A binder for this site has to satisfy two kinds of chemistry at once. Exposed tyrosines, a methionine and a proline offer surface that can be hidden from water, while close by lies a loop of arginine and lysine whose positive charges need either water or polar partners. The site belongs to a transcription regulator PadR N-terminal domain-containing protein from Bacillota, and the binder is a helical miniprotein of 87 residues.

The target sequence: MARTQLQNLTEPMYYILLTLTKERHGYEIMQTIEKLTEGRVVVGPGTLYSLLSRFQEEEIIRRVSDEGRRKTYIITKLGTEILEGEINRLRQLISDGEGILKYGSISKEDDTTEDKREIKDGYKTRKSIFKRPDDDILF

The starting binder: SEEIKELQKEIFEYALEILLDNAIEDPKLEGLMEEFFQFARTGRYTDEELMRVANRILEQAKKHPVAPSMLRELKKMIEELRDLLAQ

This is the structural model for those sequences.
């Protein structure tokens, strides 16, 4: 059965799937996320359990026995497709946002109520829409 | 103390397997696992606090239809932890 939605992944979902592109124990998942994100994202045991359970039920990940006491988890083909879809979605969001912030507002007839002053002047009144050479002004 | 850190991880992971294998929904057990995880993550605990939470994880897991062999293994890991702490 096809999954009914390519819903946005929450941040914990995203990072759990990223870490499970390699086989990992549950503790390693939490540890790796904290290290990878330099502490920005901390996934606790309750969240980990809930998401691992859901991902297993939906066949997004599978459990792999190793030596009896501990199991590892790994992303499936379906899970990889979901993760790649989310990455593509995020790329598009970044591209859209950078386009608007760097090159001015969207020019449309019915856009006069949004940020009319800046649109109307059509200007780089101030530093422009920031045409920095390396285009890293957004970050 | 490296042996203690590794055993803490193993106990946490085994408790997680118990939850997943049995589809347990128990917020109290999840909270105990959170407490245990924070001890391992921060290193901030007394031996008494660590053992109390570990034993409470076992006692809470016993309230569910968990295979007796899994409960015995968890208990064995917790006893190993106690023995390491007593050294």
């Amino acid at each position: 059965m096809a999954r009914t939605q390519l819903q946005n992944l929450t941040e914990p979902m995203y990072y759990i799937l990223l870490t499970l592109t390699k086989e990992r124990h549950g503790y390693e998942i939490m540890q790796t996320i904290e290290k990878l994100t330099e502490g920005r994202v901390v996934v606790g045991p309750g969240t980990l359990y809930s998401l691992l359970s859901r991902f297993q039920e939906e066949e997004i990940i599978r459990r792999v026995s190793d030596e009896g006491r501990r199991k590892t988890y790994i992303i499936t083909k379906l899970g990889t497709e979901i993760l790649e879809g989310e990455i593509n979605r995020l790329r598009q969001l970044i591209s859209d946002g950078e386009g608007i912030l760097k090159y001015g507002s969207i020019s449309k007839e019915d856009d006069t109520t949004e940020d009319k002053r800046e649109i109307k002047d059509g200007y780089k009144t101030r530093k422009s829409i920031f045409k920095r050479p390396d285009d890293d002004i957004l970050f | 103390s490296e042996e203690i850190k590794e055993l803490q991880k193993e106990i946490f992971e085994y408790a997680l397997e118990i939850l997943l294998d049995n589809a347990i929904e128990d917020p109290k057990l999840e909270g105990l696992m959170e407490e245990f995880f924070q001890f391992a993550r921060t290193g901030r605990y007394t031996d008494e606090e660590l053992m109390r939470v570990a034993n409470r994880i076992l006692e809470q897991a016993k309230k569910h239809p968990v295979a007796p062999s899994m409960l015995r293994e968890l208990k064995k890991m917790i006893e190993e932890l106690r023995d390491l702490l007593a050294q």

All structures and effects on binding here are computed from a model's assessment of the interface, and none is measured. Each round makes one or more substitutions in the reference, meaning the best design so far, and compares the variant with it.

Round 1 changes binder Glu10 to Gln, and the modelled interface holds steady. The glutamate, on the first helix, rests against target Arg70. Glutamine keeps that contact and adds a hydrogen bond to target Arg69, so a neutral amide seems an adequate stand-in for the acid. The starting design remains the reference.

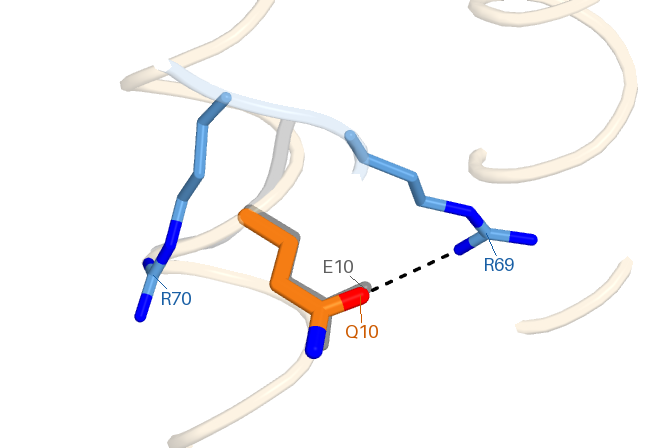
Glu10 to Gln beside target Arg69 and Arg70, with the old side chain in gray, the new one in orange and the target's residues in blue. The close-ups each come from a single predicted structure, whose polar contacts are dashed; some don't hold up in repeat predictions, and the text doesn't count them.

In round 2, binder Phe12 to Trp leaves the modelled interface much as it was. From the first helix, either ring lies against target Tyr27, Met30 and Pro45. Binder Glu30 also settles against target Tyr49, but the larger ring itself finds no new partner, and phenylalanine stays.

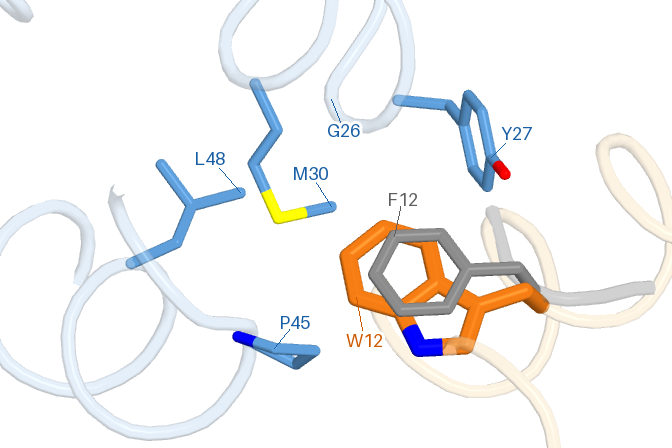
Phe12 to Trp, with target Tyr27, Met30, Pro45 and Leu48.

Round 3 takes binder Phe37 to Trp, and the modelled interface improves greatly. On the second helix, Phe37 covers target Tyr27, Met30 and Pro45. Tryptophan keeps these and extends to Val42 and Gly44 in a target loop, while the backbone of binder Leu19 gains a hydrogen bond to target Tyr49. The broad indole may fit this largely nonpolar patch better, though one comparison cannot show that its extra reach is the cause. Trp37 enters the reference.

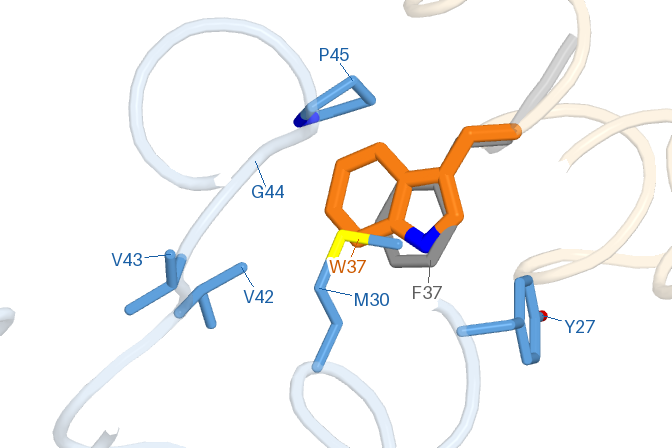
Phe37 to Trp, with target Tyr27, Met30 and the stretch from Val42 to Pro45.

Round 4 combines Phe12 to Tyr with Tyr14 to Phe on the binder's first helix, and the modelled interface deteriorates sharply. In the reference, Phe12 meets target Tyr27, Met30 and Pro45, and Tyr14 leans on target Arg69. The variant cannot be placed reliably on the target, so there are no new contacts to read. Burying a hydroxyl at position 12 could be costly, as could removing one at 14, but the two cannot be separated. Neither is kept.

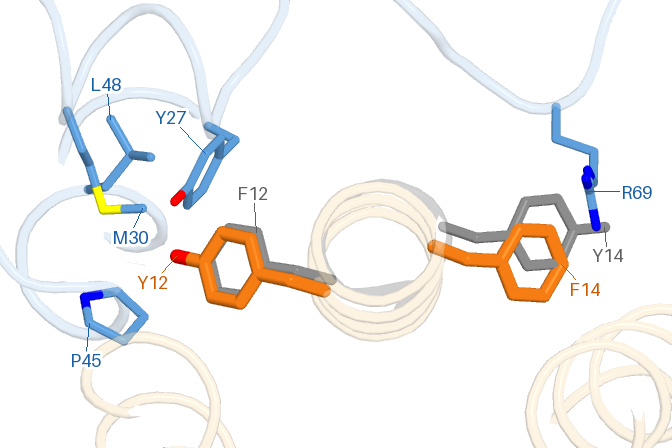
Phe12 to Tyr and Tyr14 to Phe, with target Tyr27, Met30, Pro45, Leu48 and Arg69.

With binder Gln8 to Met and Glu17 to Asn in round 5, the modelled interface is essentially unchanged. Both sit on the first helix, where position 8 has no lasting target contact in either form. Asn17 gives up the glutamate's salt bridge to target Arg63 but still touches target Lys71 and hydrogen-bonds to Tyr73. Elsewhere, binder Asp21 gains a salt bridge to Lys71, perhaps in compensation, and binder Glu13 stops resting on target Tyr27. The reference stands.

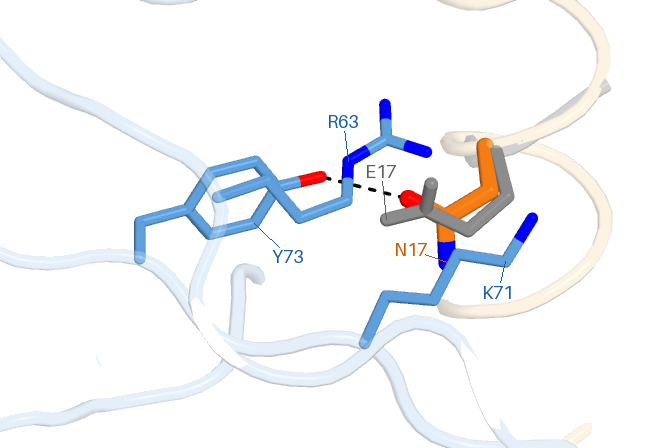
Glu17 to Asn, with target Arg63, Lys71 and Tyr73.

Round 6 changes binder Glu30 to Ile, and the modelled interface improves. The glutamate, on the second helix, only grazes target Gly46 and Tyr49, whereas isoleucine sits against the tyrosine. A compact hydrocarbon is probably a better neighbour for that ring than a carboxylate, which is costly to take out of water. Ile30 joins Trp37 in the reference.

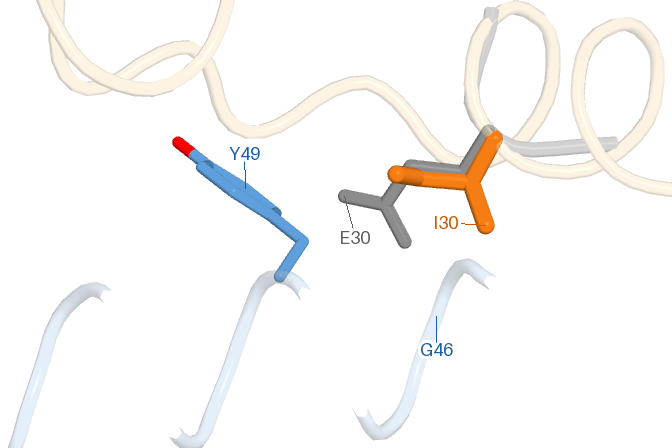
Glu30 to Ile, with target Gly46 and Tyr49.

Binder Glu17 to Asp, in round 7, makes no real difference to the modelled interface. The shorter acid loses the salt bridge to target Arg63 while keeping the contact with target Lys71 and the hydrogen bond to Tyr73. Asparagine behaves similarly, which suggests that this particular bridge is dispensable. Glu17 stays.

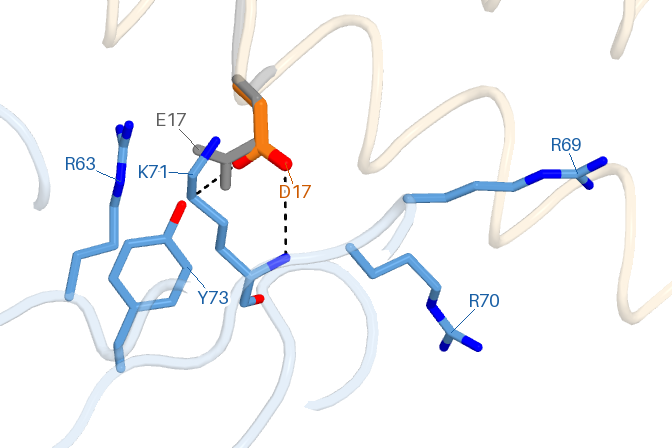
Glu17 to Asp, shown with target residues including Arg63, Lys71 and Tyr73.

In round 8, binder Ile30 to Trp makes the modelled interface deteriorate badly. Tryptophan touches more of the target, adding Pro45 and Gly46 to Tyr49, but the first helix's contacts change too. Binder Leu16 leaves target Tyr49 for Gly26, and binder Glu6 and Glu10 lose their hold on target Arg70, which binder Glu17 now touches. The bulky ring plausibly forces the binder to sit differently, at a cost that outweighs the local gain. Ile30 is retained.

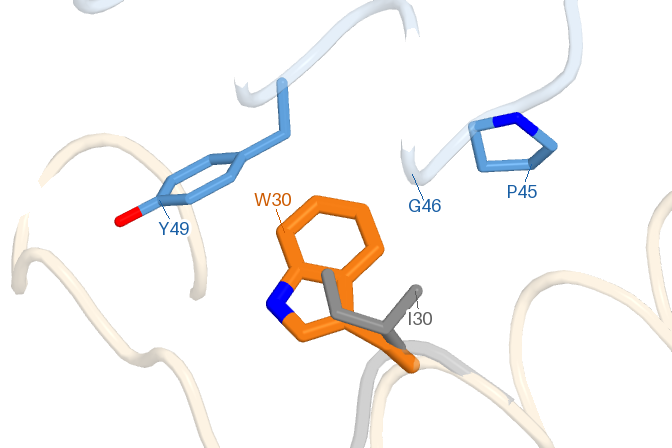
Ile30 to Trp, with target Pro45, Gly46 and Tyr49.

Round 9 takes binder Leu16 to Tyr, and the modelled interface deteriorates steeply. Leucine, on the first helix, lies against target Tyr49. The new tyrosine instead presses on target Pro45 and Leu48 and hydrogen-bonds to the backbone of Pro45 and Tyr49. Meanwhile, target Arg70 loses its salt bridge with binder Glu6 and its packing with binder Glu10 and Glu13. Making room for the longer side chain appears to unseat the helix, new hydrogen bonds notwithstanding. The reference keeps Leu16.

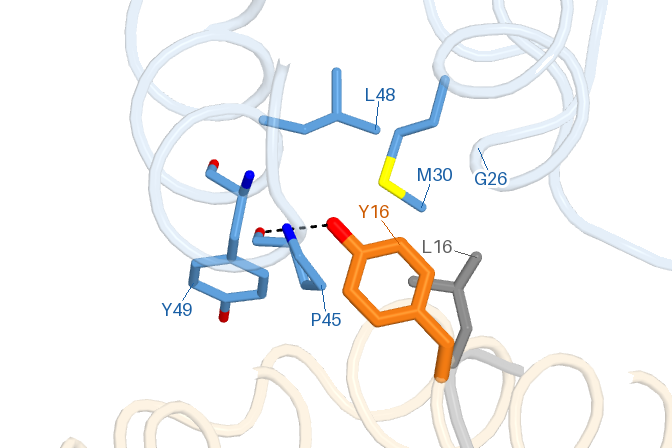
Leu16 to Tyr, with the old binder laid onto the new pose near target Pro45, Leu48 and Tyr49.

After binder Glu10 to Asn in round 10, the modelled interface stays level. In the current reference, Glu10 forms a salt bridge with target Arg69 and rests on Arg70, while asparagine offers a hydrogen bond to Arg70 instead. Binder Glu13 and Glu17 lose their salt bridges and binder Met77 leaves Arg69, although Glu13 gains a hydrogen bond to the backbone of target Gly26. The contacts do not explain why these losses cost so little. Asn10 is not adopted.

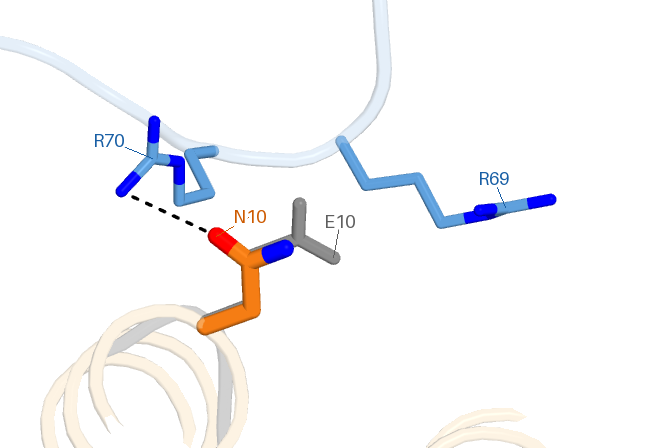
Glu10 to Asn, with target Arg69 and Arg70.

Round 11 pairs binder Glu13 to Asp with Val53 to Thr, and the modelled interface improves. On the first helix, Asp13 keeps the salt bridge to target Arg70 and the hydrogen bond to the backbone of target Tyr27. It lets go of target His25 and adds a hydrogen bond to the backbone of Gly26. Backbone NH groups at the start of a helix are classic partners for a carboxylate, and the shorter acid may meet them more neatly. Position 53, on the third helix, makes no persistent target contact before or after. Still, neither substitution is tested alone, so the gain belongs to the pair, and both enter the reference.

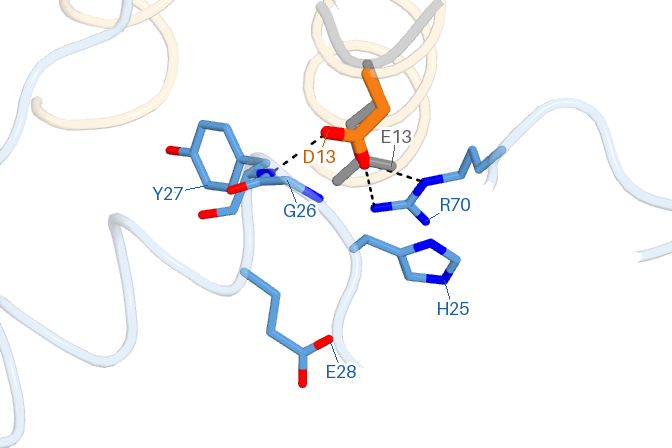
Glu13 to Asp, with target His25, Gly26, Tyr27 and Arg70.

Round 12 changes binder Ala23 to Pro, with no appreciable effect on the modelled interface. Both residues merely brush target Tyr49 from the loop after the first helix. That loop seems to accept proline's restricted backbone without profiting from it, and alanine stays.

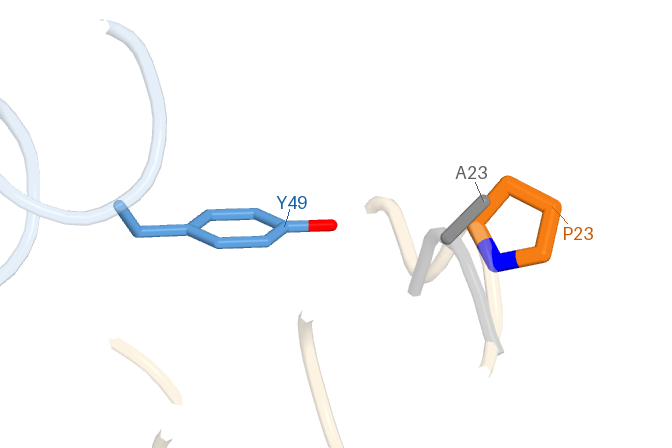
Ala23 to Pro, with target Tyr49.

Binder Leu19 to Met follows in round 13, and the modelled interface neither improves nor deteriorates. Near the end of the first helix, either residue lies against target Tyr49 and hydrogen-bonds to it through the binder's backbone, a bond that needs no particular side chain. Binder Ile30 picks up a contact with target Gly46, but the reference is unchanged.

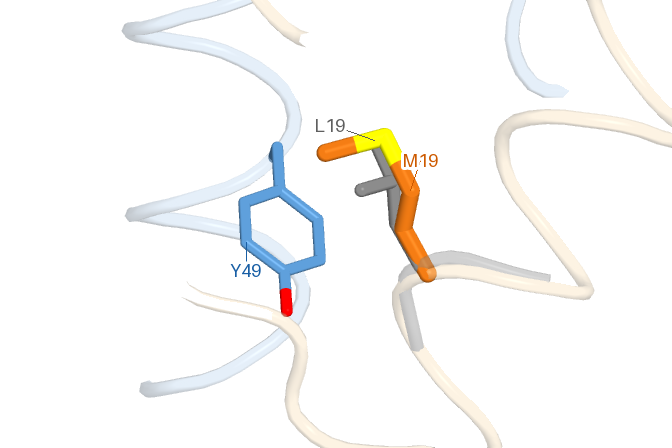
Leu19 to Met, with target Tyr49.

In round 14, binder Trp37 to Val leaves the modelled interface about where it was. Valine holds target Tyr27, Met30 and Pro45 but falls short of Val42 and Gly44. Binder Phe12 and Ile30 gain contacts with target Leu48 and Gly46 respectively, and binder Asp13 no longer rests on Tyr27. Reaching the loop is therefore not essential in this background, and size alone cannot explain round 3. Neighbouring residues may compensate, but the contacts do not settle it. Trp37 stays.

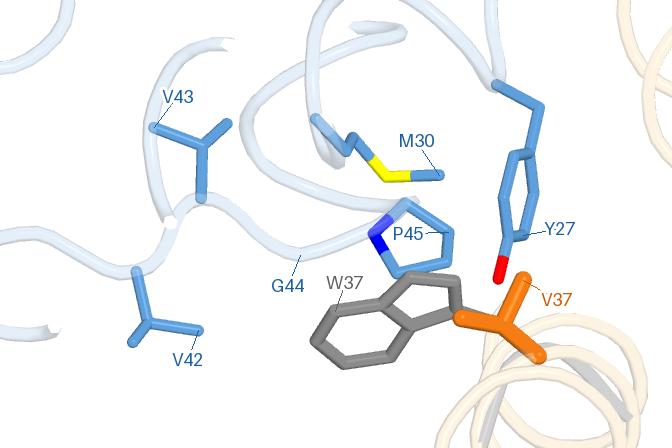
Trp37 to Val, with target Tyr27, Met30 and the stretch from Val42 to Pro45.

Round 15 takes binder Leu7 to Asp, and the modelled interface holds its ground. Leucine only skims target Arg69 from the first helix, and aspartate makes no stable contact, although binder Glu73 now leans on that arginine. An acid placed near a basic loop does not necessarily pair with it. Leu7 remains.

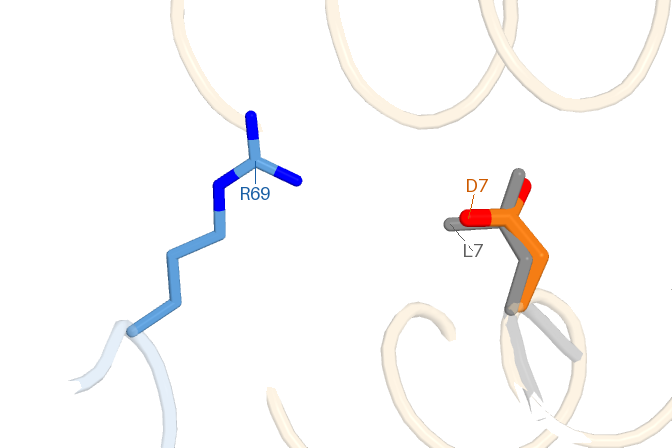
Leu7 to Asp, with target Arg69.

With binder Lys9 to Met in round 16, the modelled interface is much the same. Both side chains reach from the first helix to target Tyr27, suggesting that lysine serves here through its hydrocarbon stem more than its charge. Methionine is not carried forward.

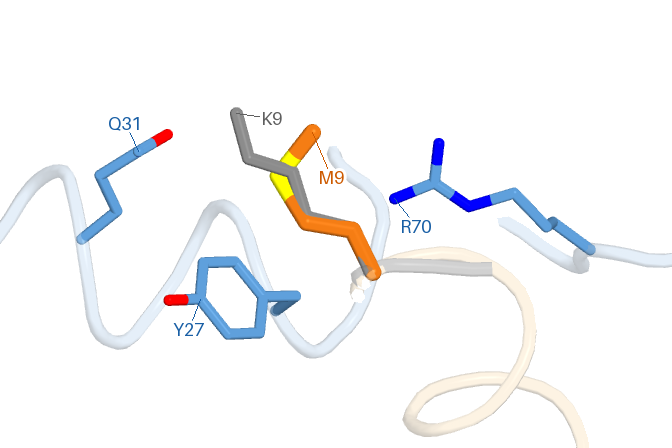
Lys9 to Met, with target Tyr27, Gln31 and Arg70.

Round 17 changes binder Lys9 to Arg, and the modelled interface again shows no clear change. Arginine also lies against target Tyr27, consistent with a position that accepts long side chains, charged or neutral. The reference keeps lysine.

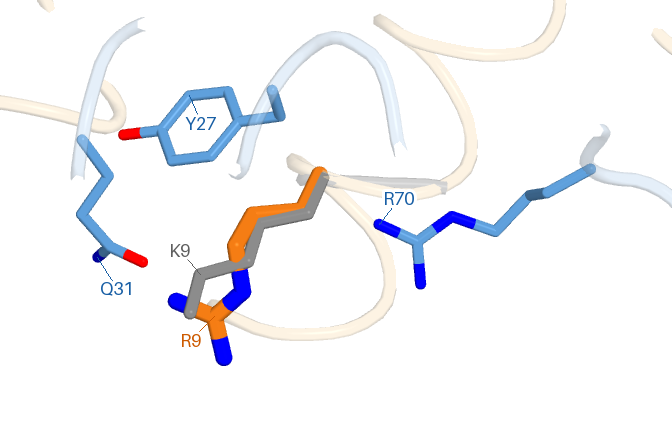
Lys9 to Arg, with target Tyr27, Gln31 and Arg70.

Binder Arg41 to Gln, in round 18, leaves the modelled interface on a par with the reference. The salt bridge from the second helix to target Glu34 becomes a hydrogen bond to the same residue. Ion pairs pay heavily for shedding water, which may be why a neutral partner does as well. Arg41 stays.

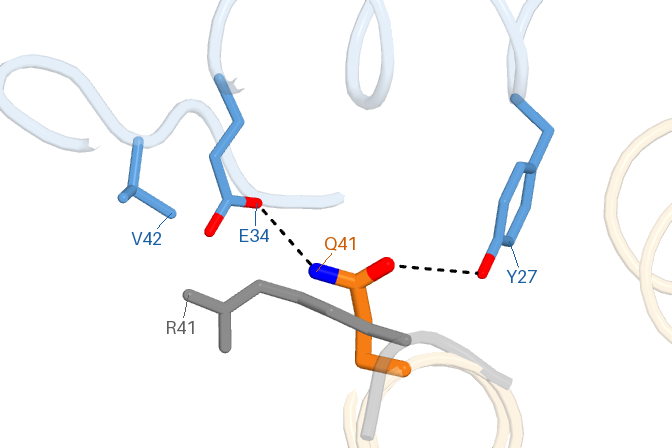
Arg41 to Gln, with target Tyr27, Glu34 and Val42.

Round 19 takes binder Phe12 to Arg, and the modelled interface deteriorates severely. Arginine still touches target Tyr27 but abandons Met30 and Pro45. Binder Trp37 and Ala40 come away from Tyr27, and binder Asp13 trades its hydrogen bond to the target Gly26 backbone for simple contact. New contacts from binder Met33 to target Pro45 and from Trp37 to target Val43 do not make up the difference. A charged group probably cannot be accommodated on a patch that accepts phenylalanine or tryptophan. Phe12 is retained.

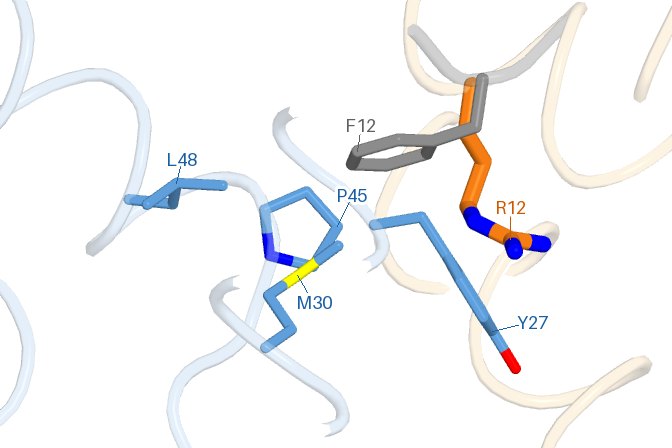
Phe12 to Arg, with target Tyr27, Met30, Pro45 and Leu48.

The best design overall is the reference from round 11, carrying Glu13 to Asp, Glu30 to Ile, Phe37 to Trp and Val53 to Thr. Its modelled interface is greatly improved over the start and is predicted with confidence.

Its sequence: SEEIKELQKEIFDYALEILLDNAIEDPKLIGLMEEFWQFARTGRYTDEELMRTANRILEQAKKHPVAPSMLRELKKMIEELRDLLAQ

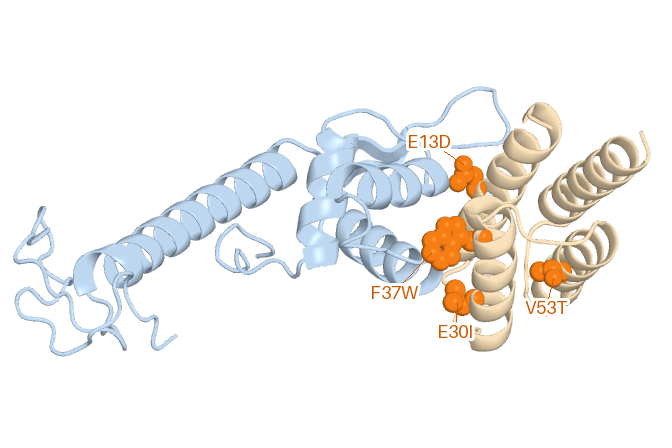
The whole final complex, with the target in pale blue, the binder in pale orange and the side chains that differ from the start as orange spheres.

The predictions favor a binder that covers the target's nonpolar surface with well-fitted hydrophobic side chains. Binder positions 12 and 37 share target Tyr27, Met30 and Pro45. Phenylalanine or tryptophan serves at 12. At 37, tryptophan far outperforms phenylalanine, though valine matches it in a later background. Around target Tyr49, the favored arrangement is aliphatic: leucine at 16, leucine or methionine at 19 and isoleucine at 30, alongside binder Leu20, which is never varied.

On the polar side, the predictions favor aspartate at binder position 13, tested only together with Thr53, where it links the backbone of target Gly26 and Tyr27 with Arg70. Other binder acids face target Arg63, Arg69 and Arg70, but individual charges are negotiable, since binder positions 10 and 17 accept neutral amides, as does 41 opposite target Glu34. The substitutions to avoid are arginine at 12, the combination of Tyr12 and Phe14, tyrosine at 16 and tryptophan at 30. Those last two rings gain contacts locally while the first helix loses some of its predicted grip on target Arg70, so a side chain here should fill its own space without displacing the rest of the interface.